# Antibody variants against a PC4 C-terminal domain protein

The target was the transcriptional coactivator p15 (PC4) C-terminal domain-containing protein from Nitrospinae bacterium RIFCSPLOWO2_12_FULL_45_22.

Target sequence: MSQENKLVAEIQKNDLEVVRVSLTEYKGKDYFDIRLYYREDGDWRPTKKGLTLAIGLLPELKKAIQALDKALTQQQKKEL

Starting Fv, numbered sequentially along each chain: VH: EVQLLESGGGLVQPGGSLRLSCAASGFTFSDYAMSWVRQAPGKGLEWVSAIITEPEHTYYADSVKGRFTISRDNSKNTLYLQMNSLRAEDTAVYYCVKILDSYNPNSEEGKESWGRGTTVTVSS VL: QSVLTQPPSVSEAPGQRVTIACSGSSSNIGKESVSWYQQLPGKAPTLLIYYNNKRHSGVSDRFSGSKSGTSASLAISGLQSEDEADYYCAAFDIRRNALVFGGGTKVTVL

This is the structural model for those sequences.
Amino acid sequence: MSQENKLVAEIQKNDLEVVRVSLTEYKGKDYFDIRLYYREDGDWRPTKKGLTLAIGLLPELKKAIQALDKALTQQQKKEL
Amino acid sequence: EVQLLESGGGLVQPGGSLRLSCAASGFTFSDYAMSWVRQAPGKGLEWVSAIITEPEHTYYADSVKGRFTISRDNSKNTLYLQMNSLRAEDTAVYYCVKILDSYNPNSEEGKESWGRGTTVTVSS
Amino acid sequence: QSVLTQPPSVSEAPGQRVTIACSGSSSNIGKESVSWYQQLPGKAPTLLIYYNNKRHSGVSDRFSGSKSGTSASLAISGLQSEDEADYYCAAFDIRRNALVFGGGTKVTVL
């Protein structure tokens, strides 16, 4: 199975933009991608605003997200 | 408090040009997609154009494609609409709109907001 | 000529319930969320309902939205004189790559 982009999750930002989390494959290596997408021609297309990392970095990213959550102040948590 | 203040409207002859501006305050302008909506006298609402948070990605109604250009200057908190080759049917009040934020839609910043409009009249 | 179809007007007595239909297609309401707008005489439009049935900030629970298939409906219960306004439905249309509005419905309180 060729996986150029497999949609894993989608976060609605507004009516014209979403953030997509995807699995991708390039030259036999696996990556994940987190990227802003916009609407065009009945589809969603990527913007240049995003990050692609090798799949092996996923455990470290999970740790970083947990650290980010713990770093939020009480005031910042009201925005969630 | 979110404020959107449109300017640049006026009377222009067919074939002429106008540039509308929308000065934004009270929110982080660069975080929001923006749009223009117009309303001809005695008529309903017509969506005109939109621009996302990445300024190179824009949308146009078929009625204005090729004639109007939406843009934004995030450093000046300003949305623009360049209107060229104006026609009588472009006569309308033009509203600047801050598009609703999906993750925080009920907050003062994340809610949808409309300006009071600026009037464009295209007439000989 | 509007892409979404609404009745031009509806009217009802104070205290009653009025509904406004909005008819679209598979390229808009059939696939996309519906919003509703109120425009009081001489004023800019304001958002009432987004994502089919969610009330915007500060909107009374007398307003409710629903969607079925390619059609949507706005209901106003307990009709009051200050509800006299024009009401517009809107949805993104994936073929036009554009937001589209209904033609508007004038609500009159008898």

Every structure and binding outcome here was predicted by modeling, and none was measured.

## Design 1: heavy p.Tyr59Trp, p.Leu100Arg, p.Ser102Ala

Predicted affinity fell relative to the starting Fv, which remained the reference. In CDR-H2, heavy Trp59 added packing against target Tyr38 but lacked tyrosine's hydrogen bond to the target Arg39 backbone. In CDR-H3, Ala102 gave up serine's side-chain hydrogen bonds, while Arg100 stayed peripheral. Heavy Thr53 also lost target Glu17, so weakened hydrogen bonding may have contributed.

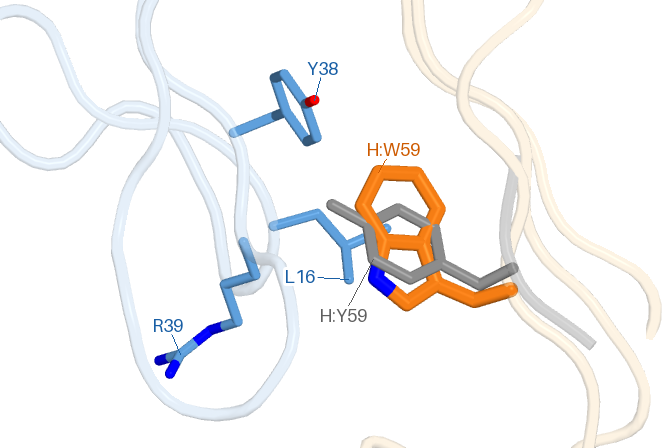
Heavy p.Tyr59Trp is shown with target Leu16, Tyr38 and Arg39, with the old side chain gray, the new one orange and target residues blue. In every panel, a dashed line is a polar contact in that particular model; the text follows the consensus of the predictions, so the two can differ.

## Design 2: heavy p.Tyr103Phe; light p.Phe92Leu

This design was predicted to bind more tightly and became the reference. Heavy Tyr103 had only grazed target Lys13, whereas phenylalanine settled against Ile11, Gln12, Lys13 and Val19. Removing the hydroxyl plausibly suited that largely nonpolar patch. Heavy Asp101 also gained a salt bridge to target Lys13, while light Leu92 in CDR-L3 kept its predecessor's partners, target Leu16 and Arg39.

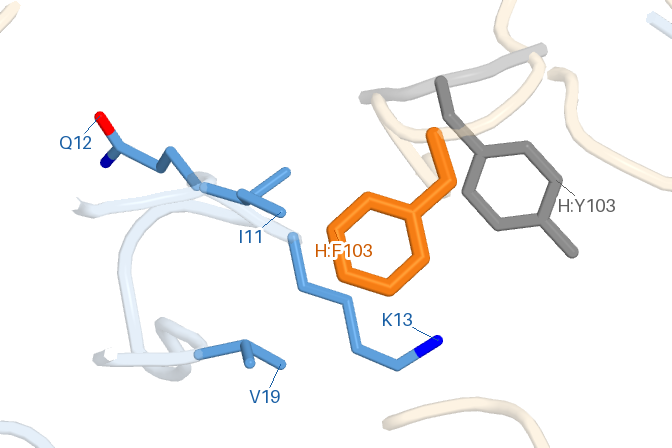
Heavy p.Tyr103Phe is shown with target Ile11, Gln12, Lys13 and Val19.

## Design 3: heavy p.Ser102Gly; light p.Tyr51Phe, p.Leu92Phe

Predicted affinity rose, and all three swaps entered the reference. Heavy Gly102 kept the backbone-to-backbone hydrogen bond with target Lys13, which needed no side chain. Light Phe51 in CDR-L2 extended its packing from target Gln12 to Lys13, and the restored light Phe92 added target Asp15. Broader packing may have outweighed the hydrogen bonds lost from heavy Asp31, Thr53 and Ser102.

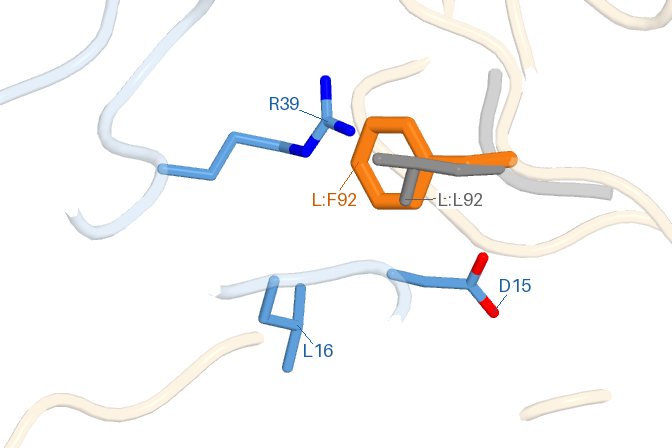
Light p.Leu92Phe is shown with target Asp15, Leu16 and Arg39, the old binder laid onto the new pose.

## Design 4: heavy p.Leu100Glu; light p.Phe51Arg, p.Asn97His

Predicted affinity fell sharply from that of design 3. Light Arg51 traded aromatic packing for a hydrogen bond to the target Gln12 backbone, perhaps a poor exchange near positively charged Lys13. Light His97 reached target Arg39 and Glu40, but heavy Glu100 hardly made contact, and heavy Glu54 lost its salt bridge to target Lys49.

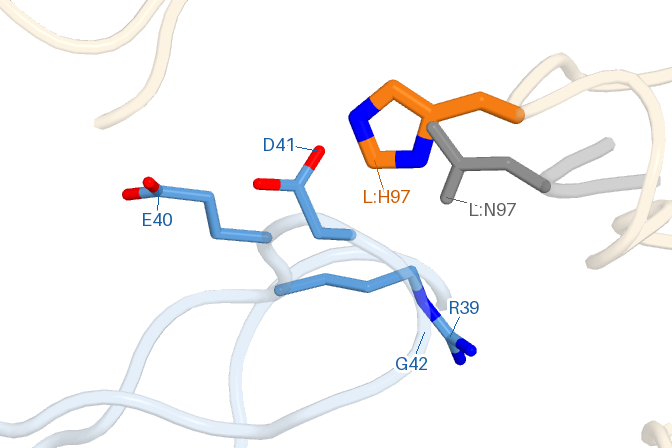
Light p.Asn97His is shown with target Arg39, Glu40, Asp41 and Gly42.

## Design 5: heavy p.Gly102Asp; light p.Phe51Gln, p.Asn97Tyr

These swaps were predicted to be very harmful together. Heavy Asp102 kept the backbone bond and touched target Lys13 without forming a salt bridge, while light Gln51 retained only target Gln12. Light Tyr97 gained packing on target Glu40 and Asp41, plus a hydrogen bond to the latter's backbone. The cost may have come from burying polar groups near target Lys13.

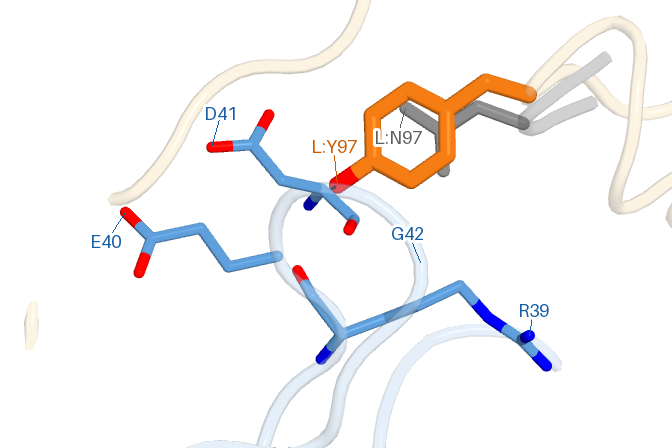
Light p.Asn97Tyr is shown with target Arg39, Glu40, Asp41 and Gly42.

## Design 6: light p.Phe51Tyr, p.Leu99Phe

The pair was predicted to bind more weakly than design 3. With its hydroxyl back, light Tyr51 packed on target Gln12 but no longer on Lys13. Light Phe99 pressed against target Asp15, a charged partner that probably offered the ring little. CDR-H2 contacts also shifted, which blurred the cause.

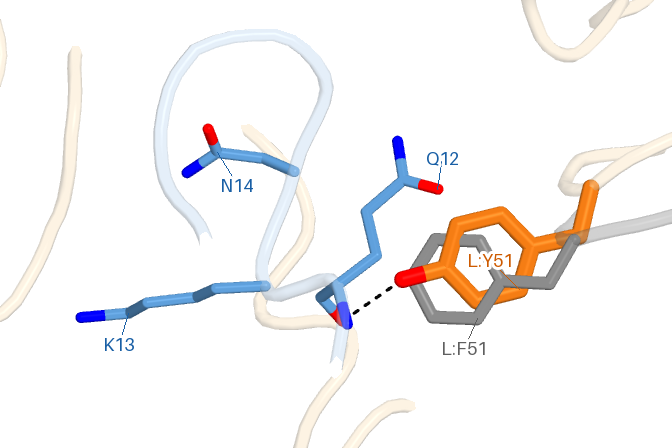
Light p.Phe51Tyr is shown with target Gln12, Lys13 and Asn14.

## Design 7: heavy p.Ala50Leu, p.Ile52Tyr; light p.Phe92Trp

With three larger side chains, predicted affinity fell. Heavy Tyr52 hydrogen-bonded to target Glu17 but let go of Leu16, which heavy Leu50 now contacted. Light Trp92 found no new partners. The added bulk may have displaced CDR-H2, since heavy Glu54 and Pro55 lost contacts.

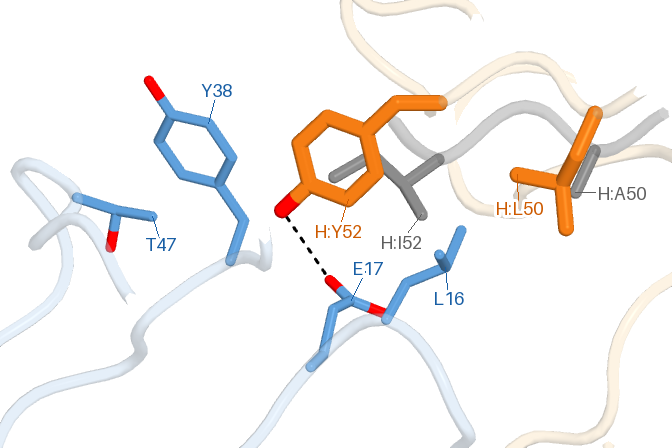
Heavy p.Ile52Tyr and p.Ala50Leu are shown with target Leu16, Glu17, Tyr38 and Thr47.

## Design 8: heavy p.Gly102Lys; light p.Phe51Met, p.Phe92Glu

Much weaker binding was predicted, leaving design 3 as the reference. Heavy Lys102 gained a hydrogen bond to target Gln12 and a salt bridge to Asp15. However, light Met51 made no lasting contact, and light Glu92 abandoned target Leu16 and Arg39 while sitting near the like charge of Asp15. Repulsion and the loss of two rings probably dominated.

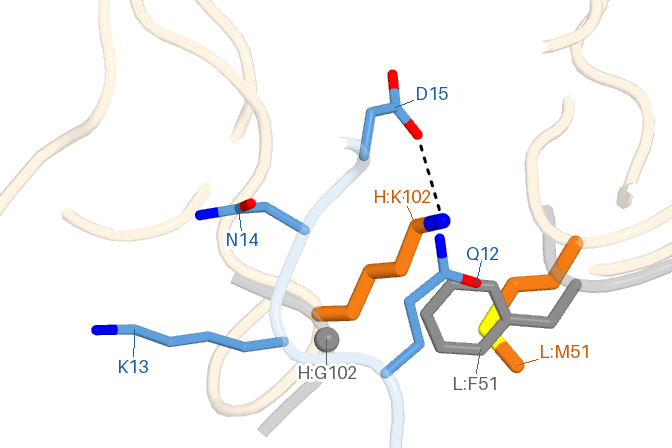
Heavy p.Gly102Lys and light p.Phe51Met are shown with target Gln12, Lys13, Asn14 and Asp15.

## Design 9: heavy p.Ile52Leu, p.His57Arg, p.Phe103Leu

The combination was predicted to be helpful and replaced design 3 as the reference. Heavy Leu52 kept target Leu16, Glu17 and Tyr38, while heavy Arg57 kept Tyr38 but lost Glu40. The smaller heavy Leu103 still covered target Ile11, Lys13 and Val19, giving up Gln12 and Leu36. Heavy Asp101 formed a salt bridge with target Lys13, and light Phe51 reached target Asn14. A better fit there might explain the gain, despite lost contacts at heavy Glu54 and Pro55.

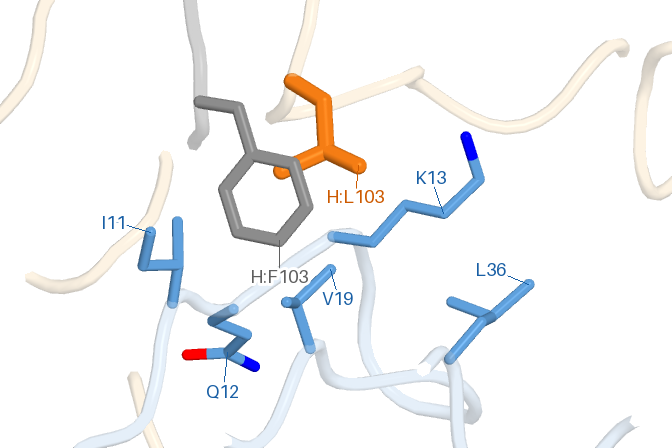
Heavy p.Phe103Leu is shown with target Ile11, Gln12, Lys13, Val19 and Leu36.

## Design 10: heavy p.Tyr59Val; light p.Phe51Tyr, p.Phe92Leu

Against the new reference, predicted affinity fell steeply. Heavy Val59 lost target Leu16 and the bond to the Arg39 backbone, light Leu92 kept only target Arg39, and light Tyr51 only target Gln12. The salt bridges from heavy Asp101 and light Glu32 also disappeared. Leu92 had appeared in an improved design before, so shrinking both neighbors of target Leu16 may have been the problem.

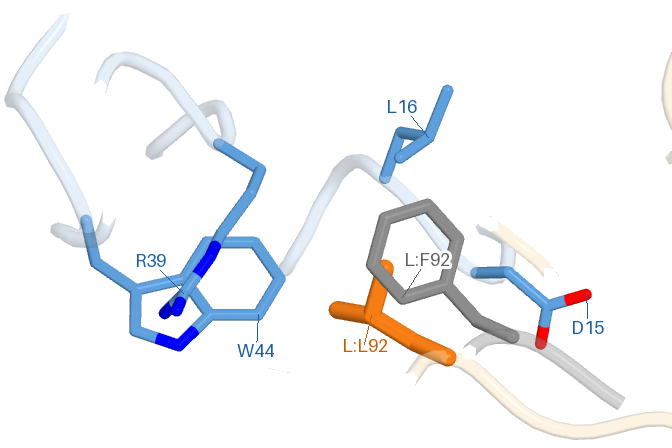
Light p.Phe92Leu is shown with target Asp15, Leu16, Arg39 and Trp44.

## Design 11: heavy p.Leu100His, p.Gly102Ser, p.Leu103Tyr

This design was predicted to bind far more weakly. Heavy Tyr103 touched target Lys13 but left Ile11 and Val19, again suggesting that its hydroxyl fitted poorly. Heavy Ser102 added a hydrogen bond to the target Gln12 backbone, and heavy His100 remained marginal.

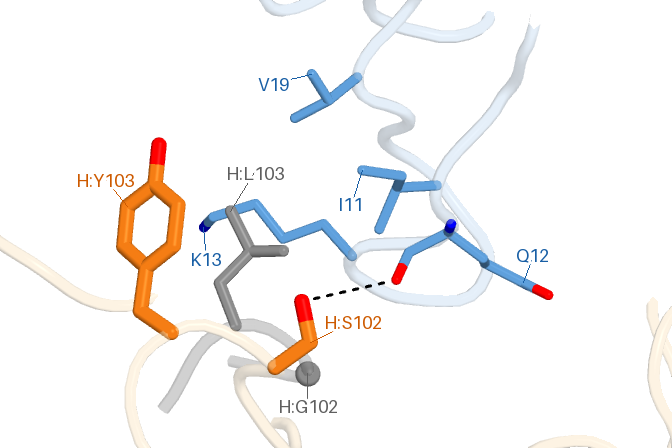
Heavy p.Leu103Tyr and p.Gly102Ser are shown with target Ile11, Gln12, Lys13 and Val19.

## Design 12: heavy p.Leu103Phe; light p.Phe51Tyr

Together these swaps were predicted to be harmful. Heavy Phe103 kept the nonpolar patch and added target Gln12. Light Tyr51 exchanged packing on target Lys13 and Asn14 for hydrogen bonds to the Gln12 and Lys13 backbone. Heavy Asp101 lost its salt bridge, possibly a greater cost than those bonds repaid.

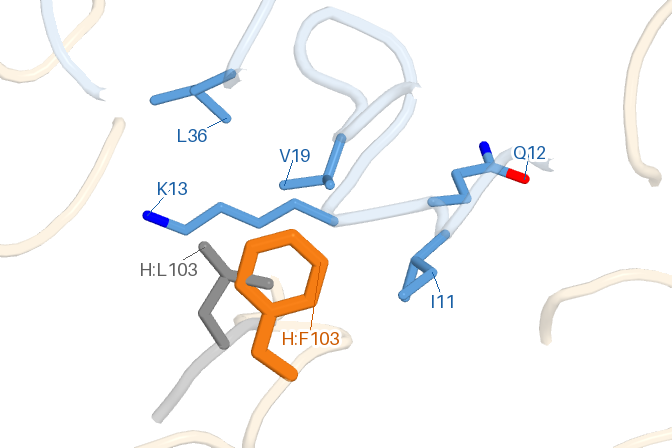
Heavy p.Leu103Phe is shown with target Ile11, Gln12, Lys13, Val19 and Leu36.

## Design 13: heavy p.Arg57Gly, p.Leu103Asn; light p.Ser33Asn

A large fall in affinity was predicted. Heavy Gly57 had no side chain to lay against target Tyr38, and light Asn33 in CDR-L1 lost serine's hydrogen bond to target Gln12. Heavy Asn103 bonded to the target Gln12 backbone but left Ile11 and Val19, as might be expected of a polar amide.

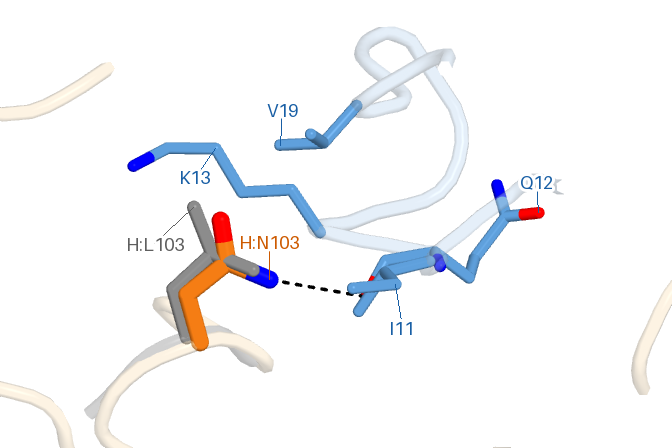
Heavy p.Leu103Asn is shown with target Ile11, Gln12, Lys13 and Val19.

## Design 14: heavy p.Leu52Tyr, p.Ile99Val, p.Asp101Glu

Predicted affinity fell far below that of design 9. Heavy Val99 still packed on target Asn14, and heavy Glu101 still paired with target Lys13. Heavy Tyr52 gained a hydrogen bond to the target Arg39 backbone as heavy Tyr59 lost its own, hinting at competition. The contacts did not explain so large a drop.

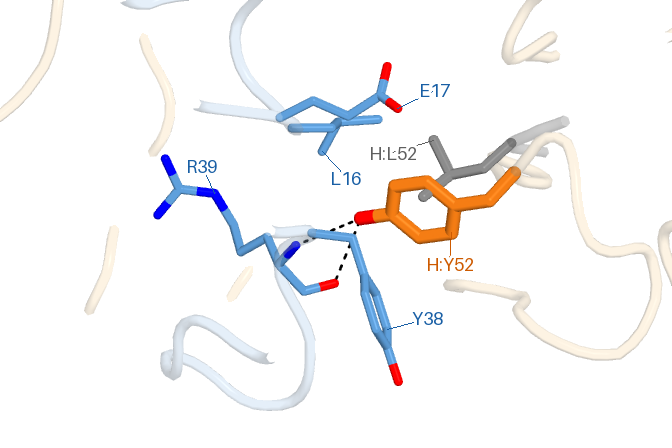
Heavy p.Leu52Tyr is shown with target Leu16, Glu17, Tyr38 and Arg39.

## Design 15: heavy p.Glu54Asp, p.Arg57Phe, p.Leu103Ile

The set was predicted to be strongly harmful. Heavy position 54 had no stable contact either way, and heavy Phe57 still packed on target Tyr38. Heavy Ile103 lost target Ile11, perhaps because it branches closer to the backbone than leucine, though that change alone hardly accounted for the fall.

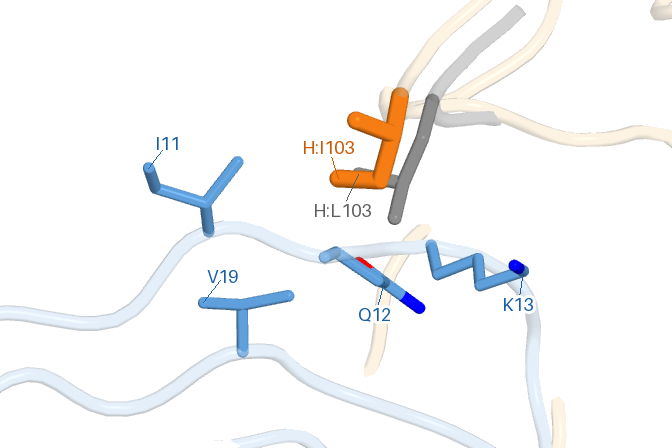
Heavy p.Leu103Ile is shown with target Ile11, Gln12, Lys13 and Val19.

## The resulting Fv and the target's preferences

Design 9 was best overall, predicted to bind far more tightly than the start, with a confidently modeled interface. It carried heavy p.Ile52Leu, p.His57Arg, p.Ser102Gly and p.Tyr103Leu, plus light p.Tyr51Phe.

Final sequence: VH: EVQLLESGGGLVQPGGSLRLSCAASGFTFSDYAMSWVRQAPGKGLEWVSAILTEPERTYYADSVKGRFTISRDNSKNTLYLQMNSLRAEDTAVYYCVKILDGLNPNSEEGKESWGRGTTVTVSS VL: QSVLTQPPSVSEAPGQRVTIACSGSSSNIGKESVSWYQQLPGKAPTLLIYFNNKRHSGVSDRFSGSKSGTSASLAISGLQSEDEADYYCAAFDIRRNALVFGGGTKVTVL

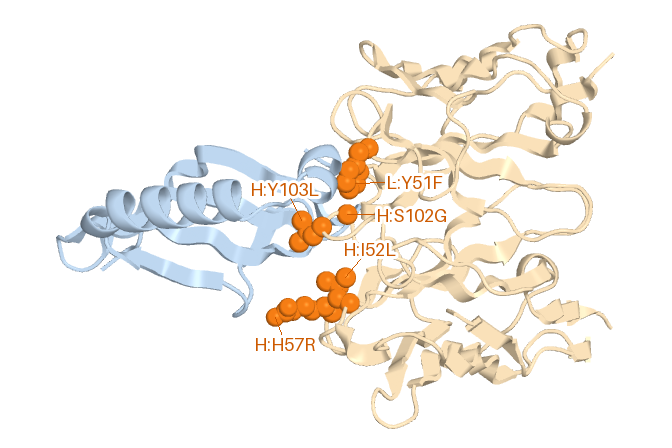
The whole final complex is shown with the target pale blue, the binder pale orange and side chains that differ from the start as orange spheres.

No swap was tested alone, so individual preferences remained inferences. Around target Lys13, the predictions favored leucine or phenylalanine at heavy 103 to cover target Ile11 and Val19, glycine at heavy 102 with its backbone bond, aspartate at heavy 101 for the salt bridge, and phenylalanine at light 51. Heavy Ile99 and light Ser33 held target Asn14 and Gln12, respectively.

Around target Leu16, Tyr38 and Arg39, they favored aliphatic heavy Leu52, long heavy Arg57, hydrogen-bonding heavy Tyr59, aromatic light Phe92 and acidic light Glu32. They disfavored polar side chains at heavy 103 or light 51, tyrosine at heavy 52, an acid beside target Asp15, and trading nonpolar packing for extra hydrogen bonds.